User: The target is the type I restriction and modification enzyme subunit R-like protein from Naumannella halotolerans.

Target sequence: METLTETQIRRRVESAYRLFVIRDRYLLQCDANERSLTHKLAEYLVPQFPHWDVDCEFNRDGKVPKSVPSWRGNISPSDTQAKTVFPDIIVHKRGSDQNLLVIEAKKSSTAATSEDAAKLAAYRSSLAYRFVCLVVFPVGPAGRPRAADDVSFPYRSTLTG

Starting minibinder sequence: SEEAVLILLQFLLLEARYSEDPDEDVRKAEKAARRSGMEGNPEARRIVRSIKAIARRARRRRR

In silico complex, binder last:
Amino acid sequence: METLTETQIRRRVESAYRLFVIRDRYLLQCDANERSLTHKLAEYLVPQFPHWDVDCEFNRDGKVPKSVPSWRGNISPSDTQAKTVFPDIIVHKRGSDQNLLVIEAKKSSTAATSEDAAKLAAYRSSLAYRFVCLVVFPVGPAGRPRAADDVSFPYRSTLTG
Amino acid sequence: SEEAVLILLQFLLLEARYSEDPDEDVRKAEKAARRSGMEGNPEARRIVRSIKAIARRARRRRR
């Protein structure tokens, strides 16, 4: 279980993404809000990670988000800014430090920022998430979602030896 | 950090695939690599080349 490879993680995320596109393509076409898109993707991720907990900003059930100590100074989970630094989706074991995967998702209409990238790097370095994944949602009637293009792992964990 | 720069470059690649103006993403990517001293990094160079290829295809479509 602790020995999952990037290839195995990618395959599972891509499977969830493909199912999302099959069942909820309308949400992409009508440019639904990012929370709705992210929530639906998280629903499809649950069966792909049956021995893990899949959490997102909107299904934490009162759980306080993990703080990221080096991101924007001393942001605490109870701070309003702490909600803005919480990753879109995490795969972990609740109540532990077993942190497998963090996903940031963006609509194709949303500009990439260095702050978004720094947030993910901090999750990897500070909370030791083994894998970081980026997902783009191609919104609008001309969007052409493709798992191979829209799901990306920008680097490999340095702990995969 | 190098990791943050590589993540940003990968976001810019994903953005460029769906952008109406991917030349802006090329400019952002080149600036980020230069400011971080990563112009020689093999992975950063690969990502920047991919963004440039997207921008070249988009220019031909606009003609």

All structures and binding outcomes here are computed predictions, not measurements.

What happens with L14->A and R17->M in the binder's first helix?

Model: L14 rests against target L134, V136 and S152, while R17 hydrogen-bonds to the backbone of target D149. The mutant is predicted to bind far worse and has no reliable placement. Losing hydrophobic bulk, the hydrogen bond or both could be responsible.

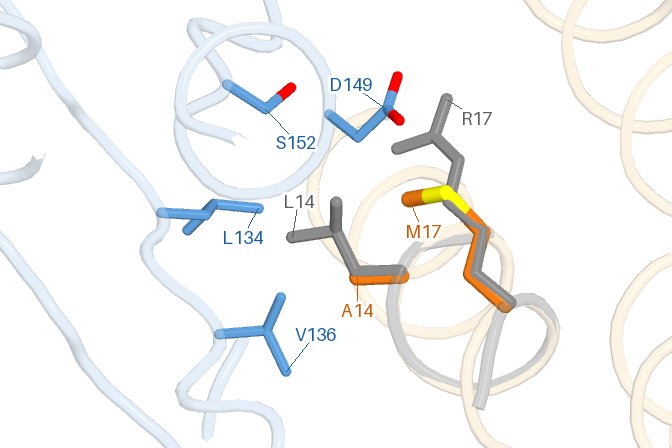
L14->A and R17->M overlaid on the parent's pose near target L134, V136 and D149, with old side chains gray, new ones orange and target residues blue. In every panel, a dashed line is a polar contact in that particular model; the text follows the consensus of the predictions, so the two can differ.

User: What about E15->D with R17->A?

Model: E15 and R17 hydrogen-bond to the target backbone at A112 and D149, respectively. Predicted binding is greatly reduced, with no dependable pose. Aspartate may be too short and alanine has no side-chain donor, but their effects cannot be separated.

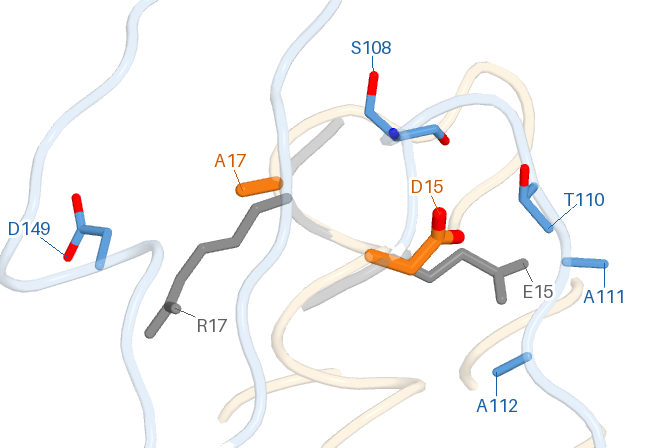
E15->D and R17->A overlaid on the parent's pose near target A112 and D149.

User: How does E3->R fare?

Model: E3, early in the first helix, only grazes target Y155. The calculation strongly disfavors this mutant and leaves its position uncertain. That faint contact explains little, though the new positive charge may be repelled by nearby target R124 and R156.

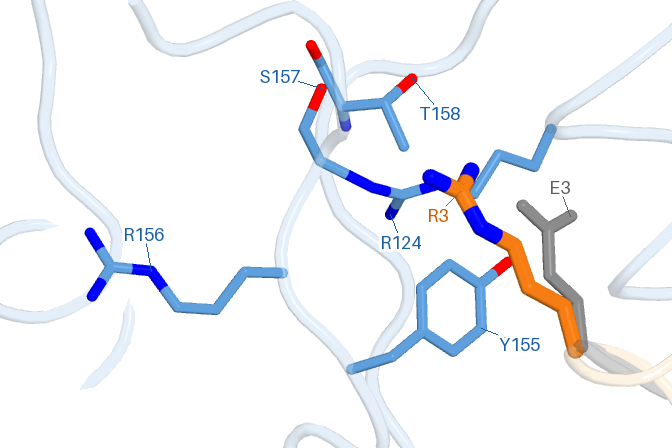
E3->R overlaid on the parent's pose near target R124, Y155 and R156.

User: And A4->F, next door?

Model: A4 lightly brushes A117, A118 and A121 on a target helix. The modelled interaction gets weaker. F4 lies against target A117 and A118, but binder L8 loses target S114, suggesting that the ring nudges the helices apart.

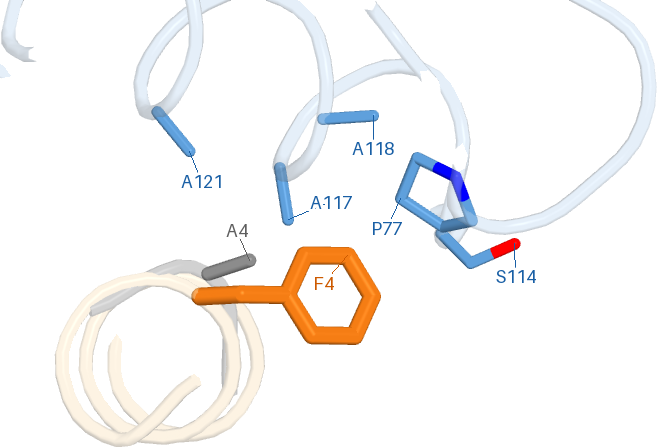
A4->F beside target S114, A117, A118 and A121.

User: What does F11->L do?

Model: F11 sits mid-interface against target K106, A112, L120 and L134. Predicted binding is essentially unchanged, so the parent sequence stays. L11 meets target D116, A117 and L134, while binder L14 loses target S152 and binder Y18 loses some contact with target D150. Leucine apparently supplies enough hydrophobic surface to replace the ring.

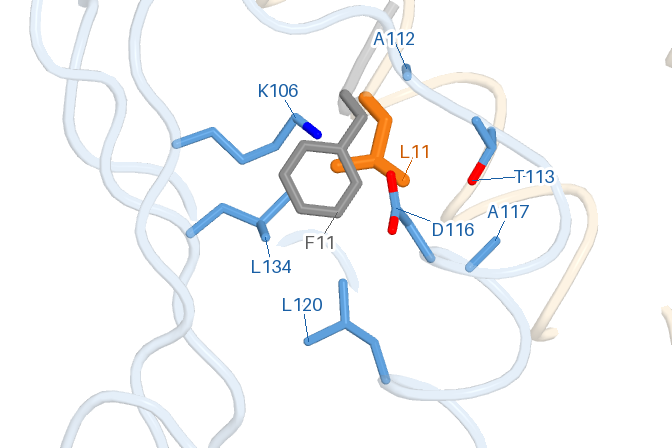
F11->L among target K106, A112, D116, A117, L120 and L134.

User: What about A4->S?

Model: A4 skims target A117, A118 and A121. The mutant is predicted to bind about as well as the parent sequence and is not kept. S4 hydrogen-bonds to the backbone of target A118. Serine is probably small enough to fit, though its bond brings no evident gain.

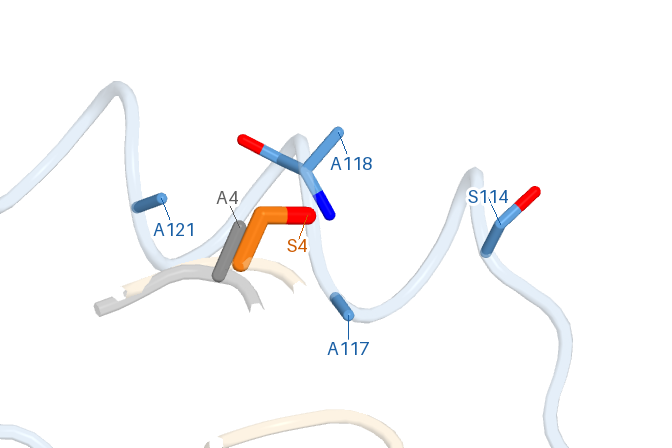
A4->S facing target A117, A118 and A121.

User: And A4->L?

Model: This replaces the methyl group facing the same three target alanines. The mutant is expected to be a weaker binder, and its pose is uncertain. As with phenylalanine, the side chain is probably too large for the gap.

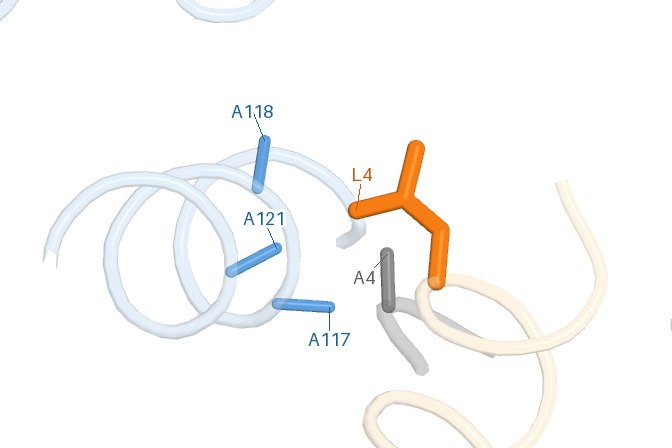
A4->L near target A117, A118 and A121.

User: What happens with N41->H?

Model: N41 lies in a binder loop and has no persistent contact with the target. Predicted binding is improved, and this mutant becomes the parent sequence. H41 makes no lasting contact either, so the contacts do not explain the gain.

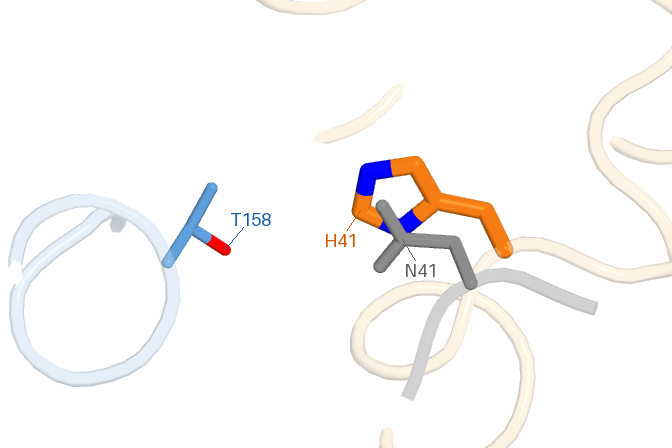
N41->H with target T158.

User: How about F11->T together with Y18->M?

Model: In this parent sequence, F11 touches target E104, K106, A112 and L134. Y18 lies against target S108, V136, P138, G143 and D150, and hydrogen-bonds to D150 and the R144 backbone. The modelled interaction gets much weaker, with no trustworthy pose. Threonine offers less hydrophobic surface and methionine cannot reproduce tyrosine's hydrogen bonds, so either could contribute.

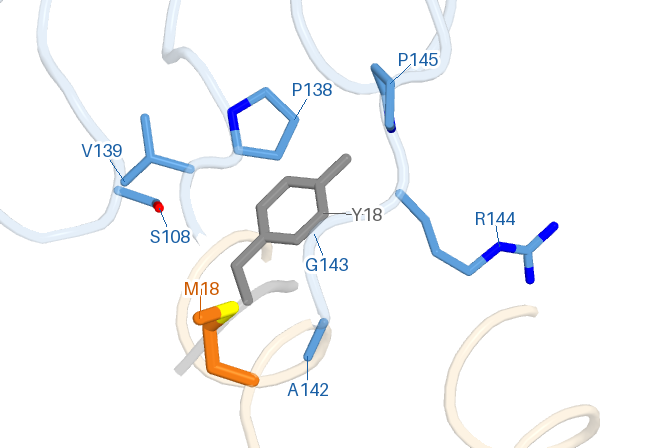
Y18->M near target S108, P138, G143 and R144.

User: What does L8->Y give?

Model: L8, on the first helix, lies along target A112, T113 and S114. The calculation favors the substitution, which joins H41 in the parent sequence. Y8 touches the same residues, and binder A4 now settles against target A118. The broad ring may cover this stretch of small side chains better than leucine.

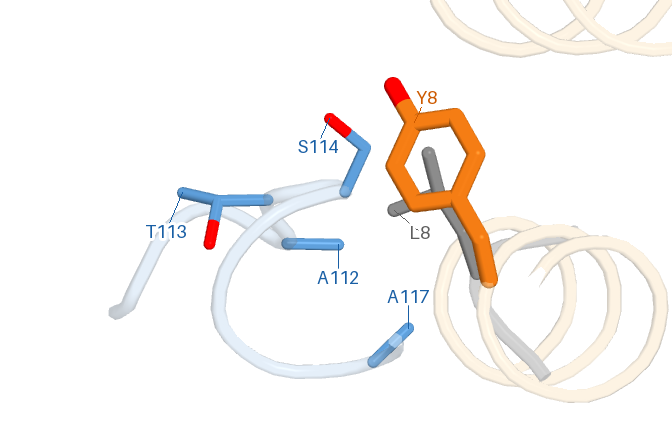
L8->Y alongside target A112, T113, S114 and A117.

User: And F11->M with Y18->S?

Model: F11 now contacts target E104, K106, A117 and L134, while Y18 spans target S108, V136, P138 and D150 and hydrogen-bonds to R144 and D150. This mutant is expected to be a much weaker binder. M11 reaches target A112, D116, A117, L120 and L134, but S18 keeps only P138, and binder A4 loses target A118. Since leucine is tolerated at 11, losing tyrosine is the likelier cause, though it is not isolated.

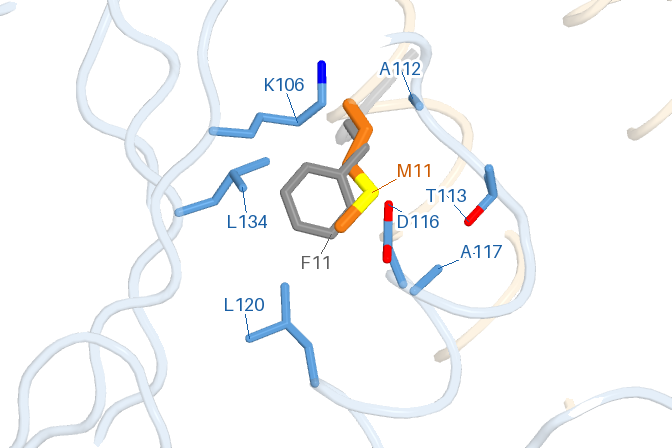
F11->M among target A112, D116, A117, L120 and L134.

User: What about I7->V?

Model: I7 nestles among target A117, L120, A121, L134 and Y155. Predicted binding is sharply reduced. V7 retains A117, L120 and L134 and meets P154, but loses A121 and Y155. Binder E3 also loses target A121, while binder F11 gains target D116. This hydrophobic pocket seems to need isoleucine's extra carbon.

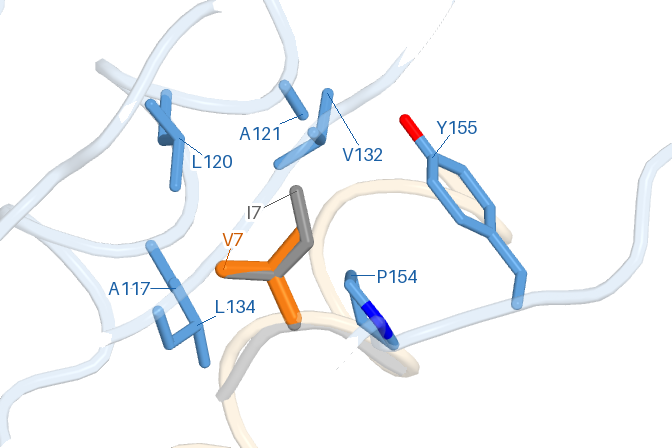
I7->V among target A117, L120, A121, L134, P154 and Y155.

User: How does E3->L do?

Model: In the current parent sequence, E3 touches target A121, forms a salt bridge with R124 and hydrogen-bonds to Y155. The mutant is predicted to bind worse. L3 touches all three but makes neither polar bond. Binder I7 and F11 gain contacts, while A4 loses target A118. The negative charge probably matters, consistent with the arginine result.

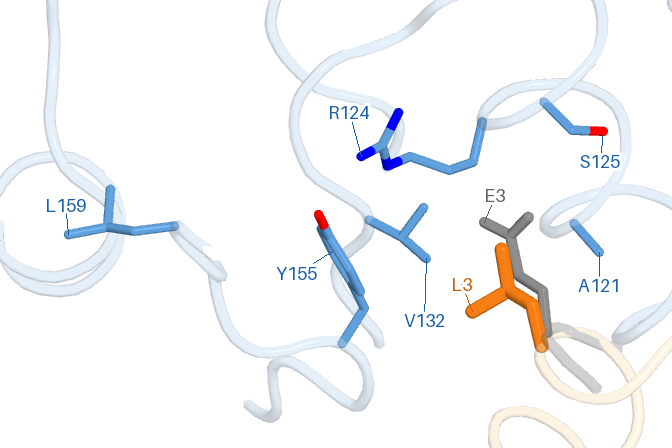
E3->L beside target A121, R124 and Y155.

User: And Y8->H?

Model: Y8 covers target A112, T113 and S114. The calculation disfavors this change. H8 touches target S114 and A117 but loses A112 and T113, so the smaller, more polar ring probably covers the loop less well.

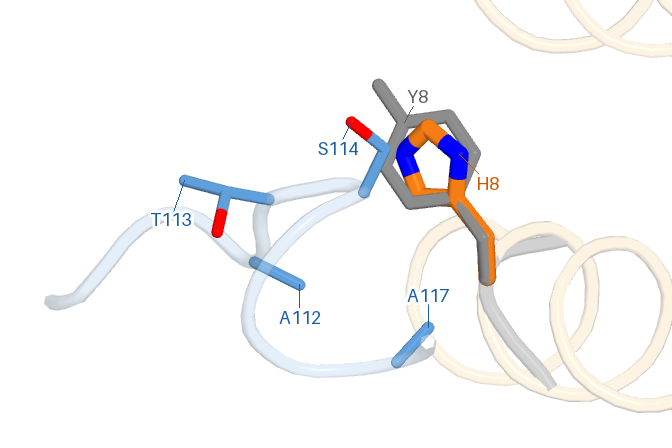
Y8->H near target A112, T113, S114 and A117.

User: What happens with E3->A and L12->F?

Model: E3 touches target A121 and bonds with R124 and Y155, whereas L12 just skirts target A112. The modelled interaction gets far weaker. A3 keeps only Y155, and F12 finds no stable contact. Binder Y8 trades target A112 for A117, and binder A4 and F11 lose target A118 and E104, respectively. The missing salt bridge plausibly contributes, but F12 may too.

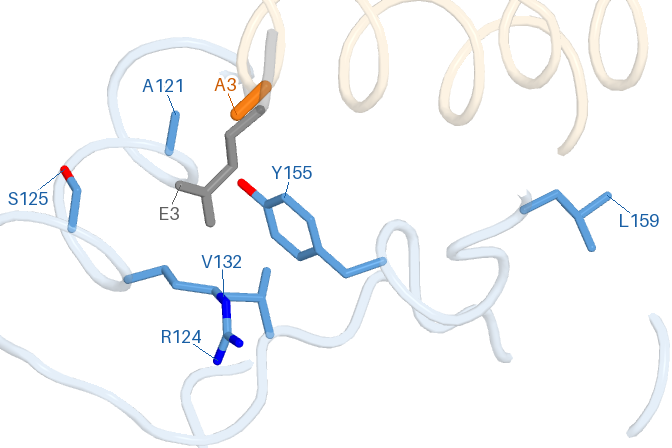
E3->A near target A121, R124 and Y155.

User: What about I7->F with Y18->R?

Model: I7 occupies the pocket around target L120 and L134, and Y18 lies by target V136 and P138, hydrogen-bonding to R144 and D150. The pair is predicted to bind much worse. F7 gains target V132 and P154 but loses L134 and Y155, and binder E3 loses target A121. R18 keeps P138 and the R144 backbone bond and forms a salt bridge with D150, yet loses S108 and V136. Poorer shape matching at either site could outweigh the new charge pair.

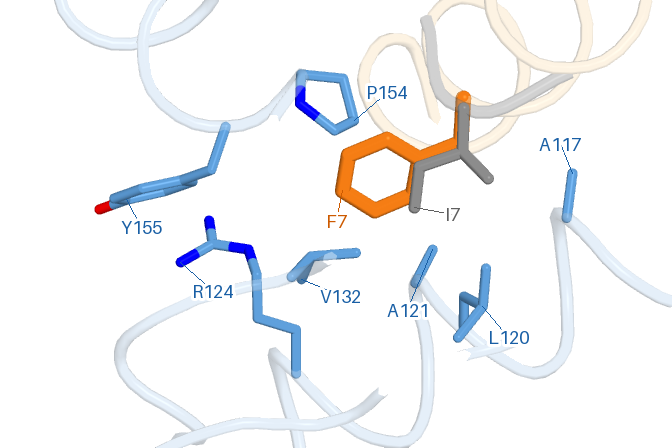
I7->F among target A117, L120, A121, V132 and P154.

User: How does E43->P fare?

Model: E43, in the binder's third helix, makes only glancing contact with target P154. Predicted binding is about the same, and the parent sequence is retained. P43 has no regular target contact, while binder I7 gains target P154 and binder L14 gains target D150. This peripheral position seems to contribute little.

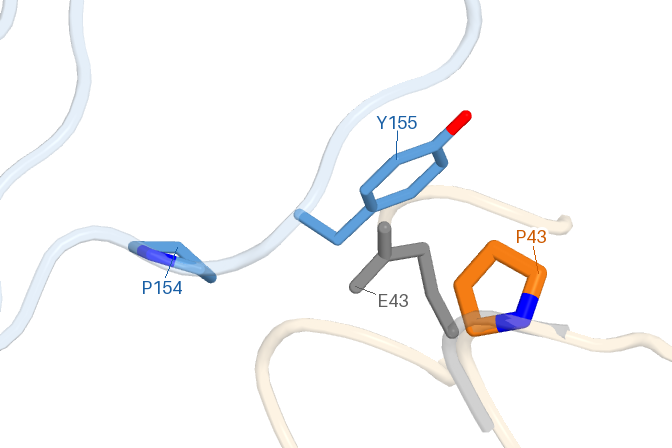
E43->P near target P154 and Y155.

User: And A4->V?

Model: A4 now sits against target A118. The mutant is expected to be a weaker binder. V4 touches target A117 too, but binder I7 trades target L134 for P154, and binder F11 trades target E104 for D116. Even this modest added bulk seems to shift the helix.

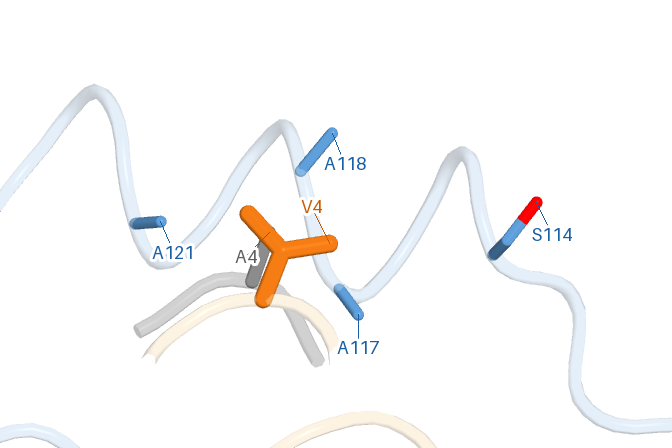
A4->V facing target A117, A118 and A121.

User: What do L6->M and F11->W do together?

Model: L6 leans on target Y155, and F11 contacts target E104, K106, A117 and L134. The modelled interaction gets stronger, and both substitutions are kept. M6 stays on Y155, while W11 spreads over target E104, A105, K106, A112, L134 and V135. Binder E3 gains a salt bridge with target R156, and binder I7 gains target P154. The larger ring may cover the target's strands more fully, but neither substitution can be credited alone.

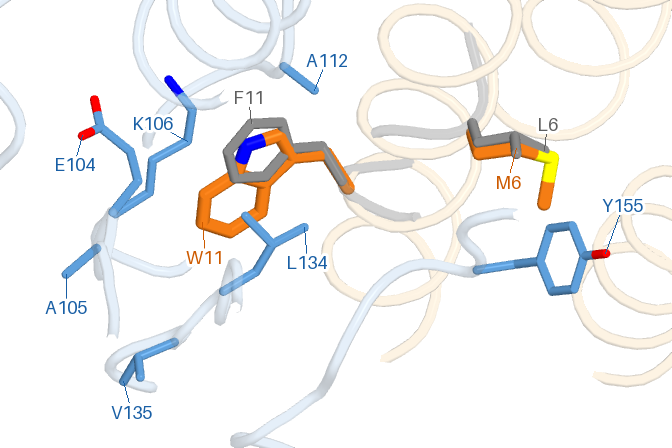
L6->M and F11->W with target E104, A105, K106, A112, L134, V135 and Y155.

User: Which design is best overall, and what does this target want?

Model: The best carries L6->M, L8->Y, F11->W and N41->H. It is predicted to bind far better than the starting design, with a confidently modelled interface.

Final sequence: SEEAVMIYLQWLLLEARYSEDPDEDVRKAEKAARRSGMEGHPEARRIVRSIKAIARRARRRRR

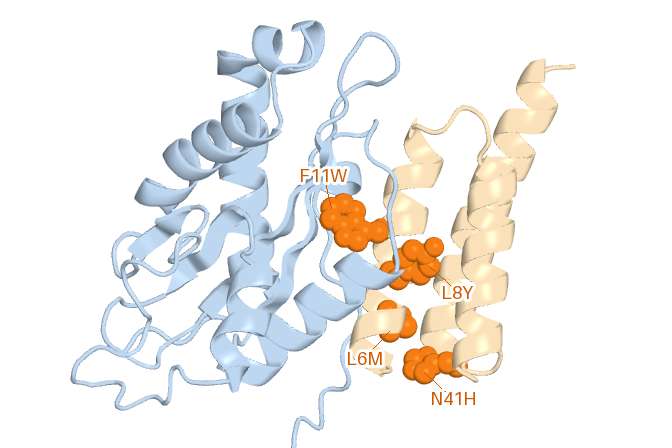
The whole final complex, with the target pale blue, the binder pale orange and side chains that differ from the start as orange spheres.

The predictions favor an interface carried by the binder's first helix. Position 3 suits glutamate, which pairs with target R124 and R156, and position 4 needs alanine or serine against the target helix. Isoleucine at 7 fits the pocket around target L120 and L134, and tyrosine at 8 covers target A112 to S114. Position 11 takes a sizeable hydrophobic residue, with tryptophan favored alongside M6. Histidine is favored at 41, where it touches target Y155 in the final model.

L14 against target L134 and V136, E15 and R17 bonding to the target backbone, and Y18 between target P138 and D150 all look worth keeping, although they are changed only in paired substitutions. The calculations argue against removing or reversing the charge at 3, adding bulk at 4, shortening 7 to valine, or putting histidine at 8.